Target, flagellar motor switch protein FliN from an unclassified Solimonas: MIQGNEQTEIQPLKLGELGGAATRGQPWLERQLDLVRDIKVTVRASMGSAELTIAALFALREGDVVSLDRETDAPIDITLEGNLIARGQLVAAGDRFGLRITEILDPGKF

Starting minibinder: SRRRPAAVIHKIKLTDLGDPGDIVTLNVDADVDPDSDPPQLINVRAEVAGQEYEEISLAIVDD

The two are predicted to dock like this:
């Protein structure tokens, strides 16, 4: 039942969560933020896929090359805990492959 | 030229996945090392039907 009352005056603005506010100079709070900042999370890049018959998959040998179903210059999705957070282009980074981030998606607050 | 990323197989250990003619998808992803500049791709792996294969690497090939 809606009576037309508004609940808009109850608008707690979460100006940054506890971790994002101007908390400098609060040692007990900064210590908590340092703990969170030190948590290492895994960021993943989707390189592509290939469709194979099971027979073809079993026929693979060491050194075989399976081409992926995308072009090298297509954007690569970058995820954190399954959520898309960025896209990038594949680049050479020394003797490894790396990413040039081309799009940063706003993950919002979790 | 059409260049594509590719998985290079280094070690093959497969389990029974079904009938030889069935089609499966091999998905390839990697971890991103954010401490590198530019960020590097590490721990490249493939996945088929829920099984992960970490003995692969990434390459670029021409068609």
């Amino acid at each position: 039942m809606i009576q037309g009352n508004e609940q808009t005056e109850i608008q707690p603005l979460k100006l940054g969560e506890l971790g994002g506010a101007a908390t400098r100079g609060q040692p007990w709070l900064e210590r908590q933020l340092d703990l969170v900042r030190d948590i290492k999370v895994t960021v993943r890049a989707s390189m592509g896929s290939a469709e194979l018959t099971i027979a073809a998959l079993f026929a693979l040998r060491e050194g075989d090359v399976v081409s992926l179903d995308r072009e090298t210059d297509a954007p690569i999705d970058i995820t954190l805990e399954g959520n898309l957070i960025a896209r990038g282009q594949l680049v050479a980074a020394g003797d490894r492959f790396g990413l040039r981030i081309t799009e940063i998606l706003d993950p919002g607050k979790f | 030229s059409r260049r594509r990323p590719a998985a290079v197989i280094h070690k093959i250990k497969l389990t029974d996945l079904g009938d030889p003619g069935d089609i499966v998808t091999l998905n390839v992803d990697a971890d991103v090392d954010p401490d590198s500049d530019p960020p590097q791709l590490i721990n490249v792996r493939a996945e088929v039907a829920g099984q992960e294969y970490e003995e692969i690497s990434l390459a670029i090939v021409d068609d």

All structures and effects described here were computed, and none was measured.

## Design 1

L17I+D63S altered binder L17, which rested on target I54 and F58, and D63, which grazed target S67. Predicted binding was essentially unchanged, and the starting sequence remained the template. I17 kept I54 but lost F58, and S63 made no steady contact, suggesting that neither lost contact was essential.

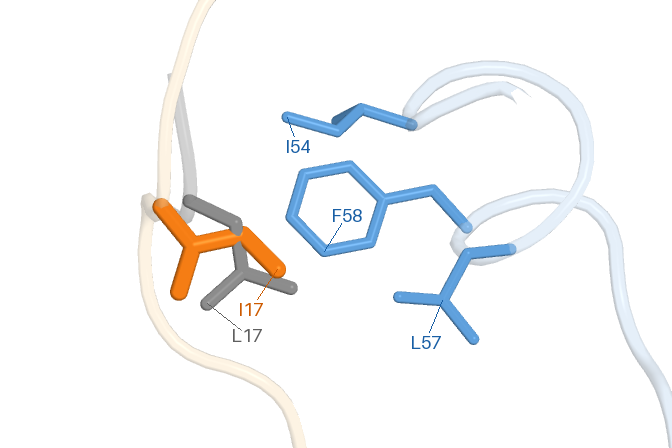
L17I beside target I54, L57 and F58, with the old side chain gray, the new one orange and target residues blue. The close-ups each come from a single predicted structure, whose polar contacts are dashed; the text counts only contacts that most of the models share.

## Design 2

In H10F+A30G+L41I, H10 had skirted target E62, A30 had paired with the backbone of target A45, and L41 had contacted target M47, F97 and L99. The mutations reduced predicted binding and were dropped. Backbone pairing survived, but I41 lost side-chain contact with F97. That loss, or glycine loosening a strand, may have been responsible.

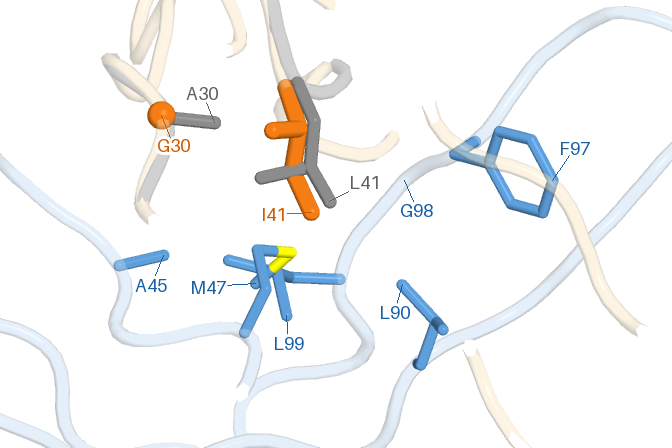
L41I and A30G near target A45, M47, F97 and L99.

## Design 3

L14F+V24M changed loop residue L14, which lay against target L57 and F58, and strand residue V24, which touched target I54 and paired with L52. Predicted binding improved, making this the template. F14 additionally reached target L60, and M24 reached target L57. The larger side chains probably covered this hydrophobic patch more fully, although their contributions were not separated.

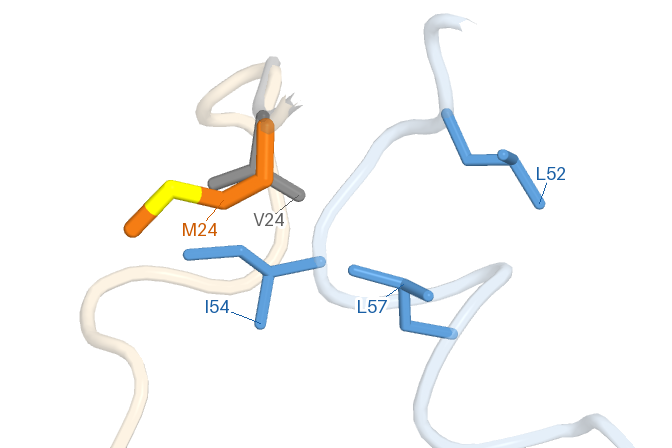
V24M with target L52, I54 and L57.

## Design 4

A7Y+I9Y+G21T replaced A7, backbone-paired with target V66; I9, nestled against target L60, D64 and V66; and G21, at the fringe of target T53. Predicted binding fell sharply, and the template was retained. Y7 gained side-chain contact with V66, while Y9 left it for target R61 and E62. Tyrosine may have fitted poorly in the space isoleucine had filled.

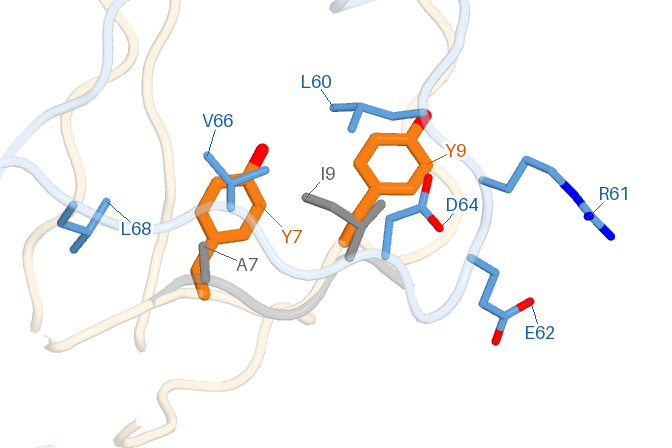
I9Y and A7Y among target L60, R61, E62, D64 and V66.

## Design 5

V8R+L41W+R45E affected V8, against target G63; L41, against target M47, F97 and L99; and R45, near the like-charged target R44. Predicted binding was greatly reduced, and the design was discarded. No reliable binding arrangement emerged, leaving the cause uncertain, though tryptophan may have been too bulky for the leucine site.

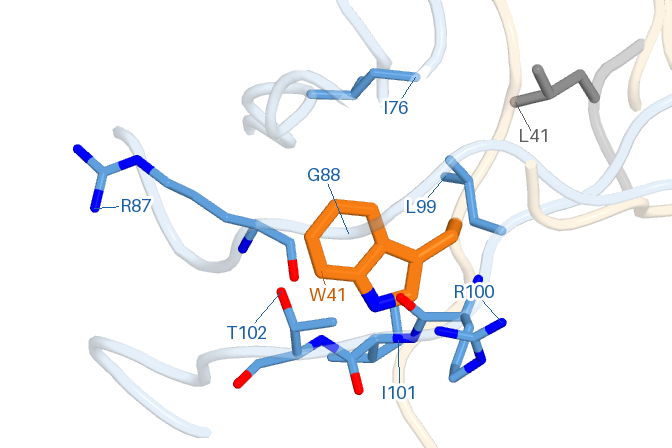
L41W overlaid on the earlier pose, near target I76, L99, R100 and I101.

## Design 6

Before F14Y+V28I, F14 contacted target L57, F58 and L60, and V28 contacted target M47 and L68. The pair reduced predicted binding and was not kept. I28 preserved its contacts, whereas Y14 lost L60 and binder L17 lost target F58. A hydroxyl group may have been unwelcome in this nonpolar patch.

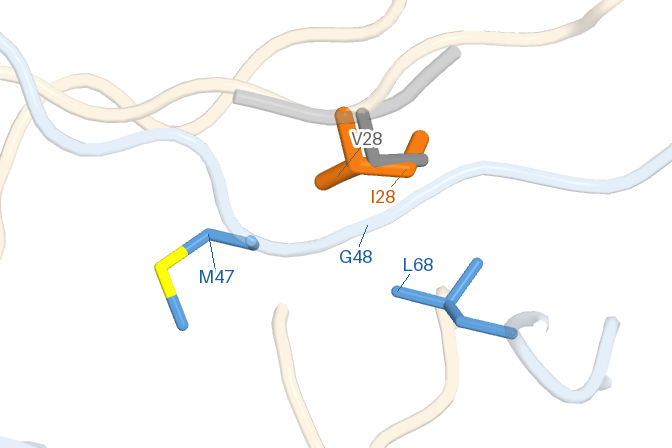
V28I with target M47, G48 and L68.

## Design 7

M24V+N27R restored valine where M24 touched target I54 and L57, and replaced N27, which brushed target G48 and S49. With predicted binding about the same, the template stood. V24 lost L57, and R27 stayed peripheral. This hinted that F14 mattered more than M24 in design 3, although R27 could have masked a loss.

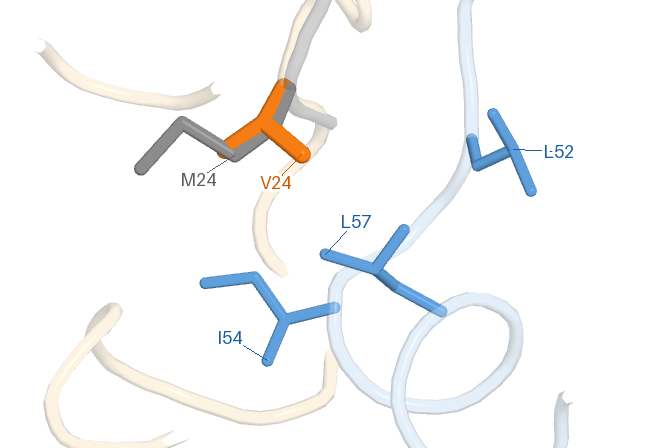
M24V with target L52, I54 and L57.

## Design 8

R3K+I23V+Q40N changed R3, hydrogen-bonded to target T72; I23, against target E51 and T53; and Q40, which bonded to the target A93 backbone and touched R96. Predicted binding was effectively unchanged, so none was adopted. K3 kept the T72 bonds, V23 lost T53, and N40 made only glancing contact. The lost interactions apparently contributed little.

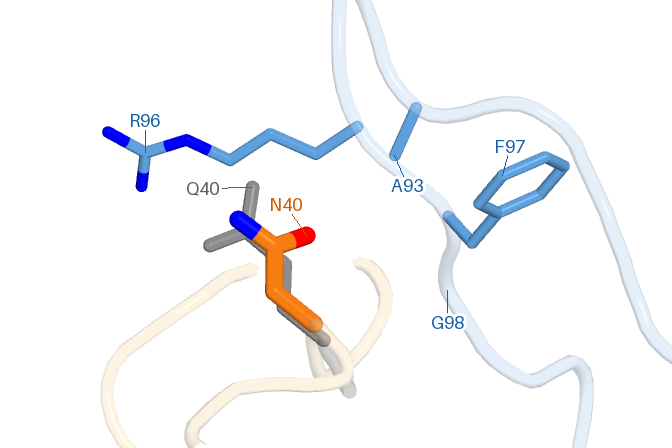
Q40N near target A93, R96, F97 and G98.

## Design 9

L26N+P39A+E52R involved L26 and P39, backbone-paired with target A50 and L99 respectively, and E52, salt-bridged to target R44. A large reduction in predicted binding ruled the design out. The complex could not be modelled with confidence. Plausible causes included removing a hydrophobic strand residue and placing positive charge beside R44.

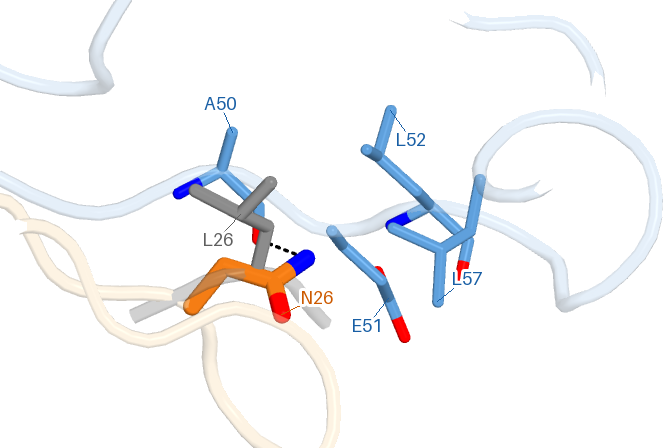
L26N near target A50, E51, L52 and L57.

## Design 10

I9K+E52D exchanged I9, in contact with target L60, D64 and V66, and shortened E52, the partner of target R44. Predicted binding dropped steeply, and the template stayed. K9 bonded to the L60 backbone but, like Y9, lost V66, while D52 lost the salt bridge. Position 9 may require compact hydrophobic packing, and aspartate was probably too short to reach R44.

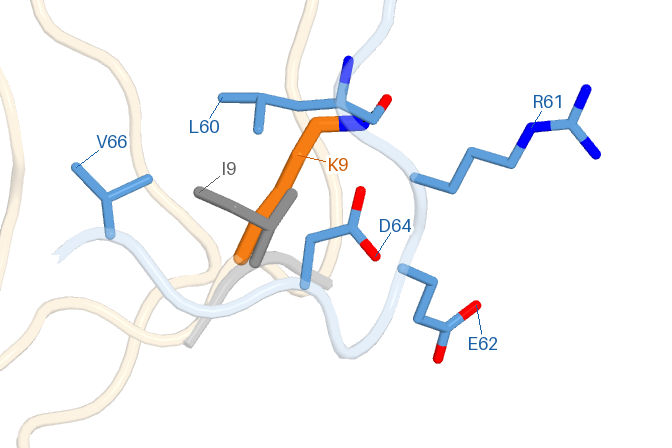
I9K among target L60, R61, E62, D64 and V66.

## Design 11

R3F+P5I+P39N replaced R3, bonded to target T72; P5, against target L68, R70 and T72; and P39, paired with target L99. The combination improved predicted binding and became the template. F3 lay against T72, I5 reached target L90 and added backbone pairing with R70, and N39 traded its L99 pairing for contact with target L18 and R100. Replacing P5 freed a backbone NH, plausibly extending the strand pairing, but no mutation was tested alone.

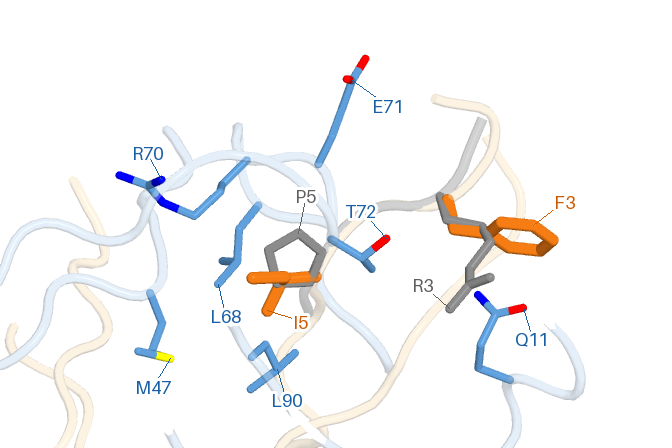
P5I and R3F near target L68, R70, T72 and L90, with the old binder overlaid on the new pose.

## Design 12

L17F+V32Y+V48R enlarged L17, on target I54 and F58; V32, among target W28, V43, R44, A45 and L99; and V48, on target L57. Predicted binding was strongly reduced, and the mutations were set aside. F17 lost I54, Y32 kept only V43 and L99, and R48 had no stable partner. These hydrophobic sites seemed poorly suited to the added bulk or charge.

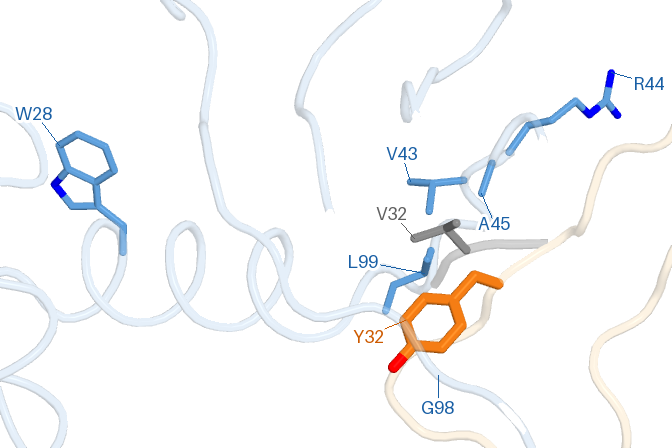
V32Y with target W28, V43, R44, A45 and L99.

## Design 13

A7V+A30M modified strand residues paired with target V66 and A45 respectively, with A30 also touching target M47. No appreciable change in predicted binding followed, and the template was kept. Both residues held the same partners, consistent with their contributing mainly through the backbone.

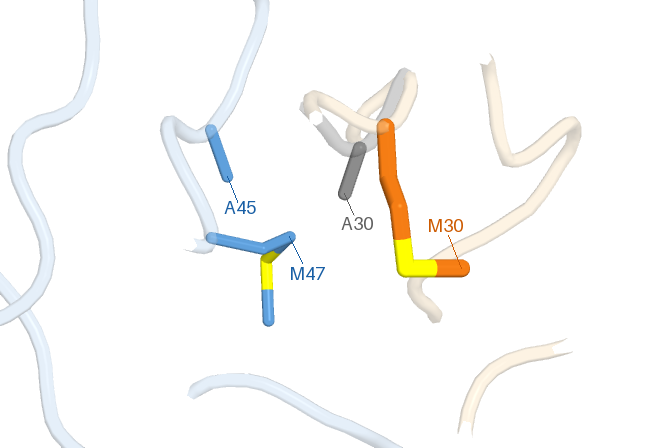
A30M beside target A45 and M47.

## Design 14

In D29A+D35Y+I60M, D29 had lightly touched target A45 to M47, D35 had formed a salt bridge with target R31, and I60 had contacted target T72 and F97. Predicted binding held level, leaving the template in place. A29 stayed marginal, M60 kept both partners, and Y35 met target L33 instead of R31. The salt bridge seemed dispensable or compensated.

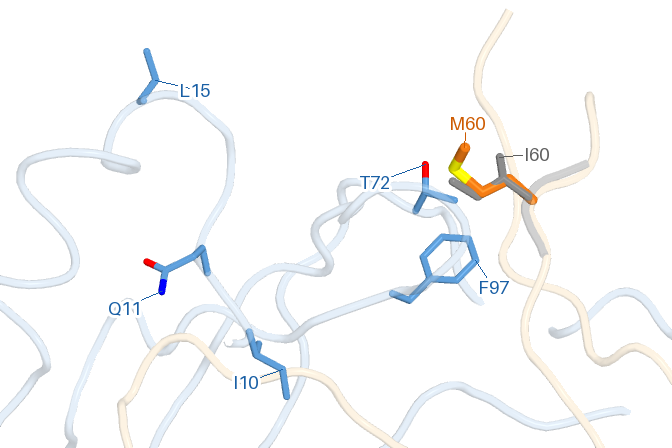
I60M near target L15, T72 and F97.

## Design 15

D19L+L26G changed D19, at the edge of target I54, and L26, which paired with target A50 and touched V66. The design was rejected for a severe reduction in predicted binding. As with L26N, no dependable pose was found. Both results suggested that leucine supported this strand, although each involved other mutations.

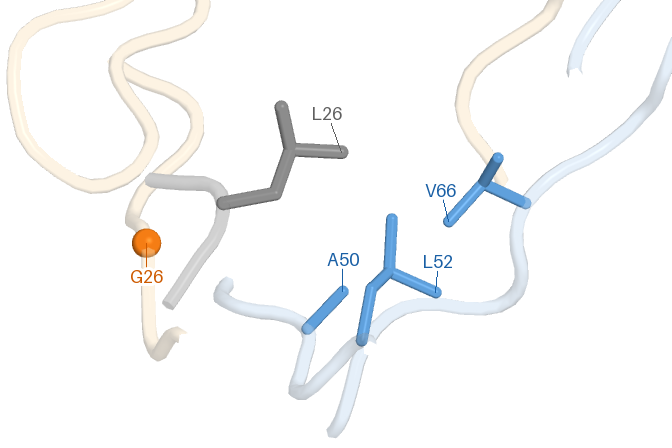
L26G near target A50, L52 and V66.

## Design 16

F3W+D22Y replaced F3 and D22, which made backbone bonds and side-chain contacts with target T72 and I54 respectively. Predicted binding was markedly reduced, and the template was retained. Without a trustworthy pose, contacts could not explain the result, though either large ring might have crowded the interface.

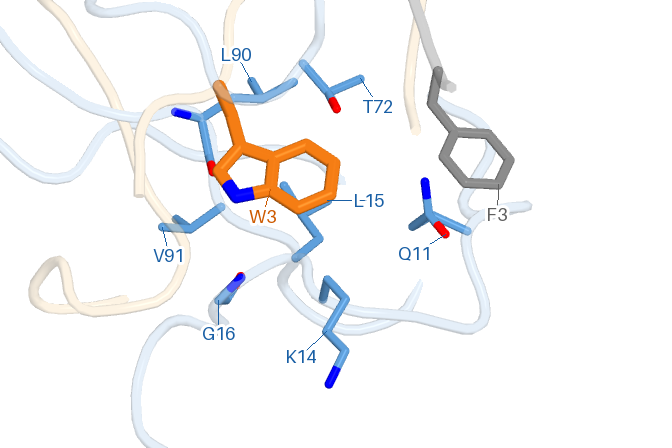
F3W overlaid on the earlier pose, near target L15, T72, L90 and V91.

## Final design

Design 11 was the best overall, carrying R3F+P5I+L14F+V24M+P39N, with improved predicted binding over the start and a confidently modelled interface.

Final sequence: SRFRIAAVIHKIKFTDLGDPGDIMTLNVDADVDPDSDPNQLINVRAEVAGQEYEEISLAIVDD

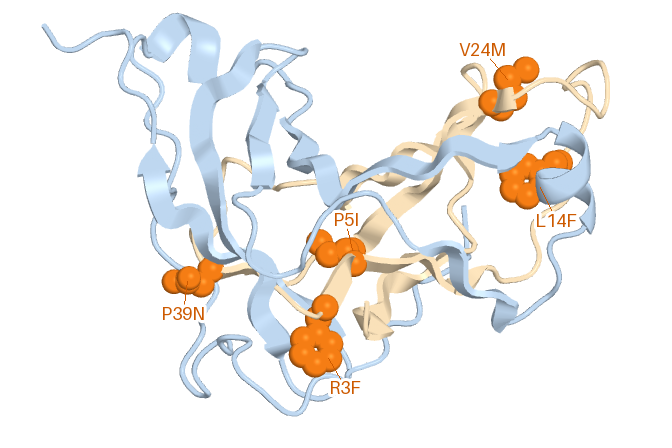
The final complex, with the target pale blue, the binder pale orange and mutated side chains as orange spheres.

The predictions favored backbone pairing along three stretches: binder 3–9 with target 63–72, binder 20–32 with target 43–55, and binder 38–42 with target 97–101. Hydrophobic side chains reinforced this framework. Binder F14, L17 and M24 covered the target patch of I54, L57, F58 and L60, with valine tolerated at 24. The favored design also had aliphatic I5 near target L90, I9 and L26 against V66, V32 beside V43 and L99, and V48 on L57, together with F3 on T72, L41 near L18 and R96, and E52 reaching target R44.

Predicted binding suffered in designs with tyrosine or lysine at binder position 9, tyrosine at 14 or 32, asparagine or glycine at 26, isoleucine or tryptophan at 41, arginine at 48, or aspartate or arginine at 52, and in the F3W+D22Y design. Because mutations were always combined, these individual preferences remained inferences.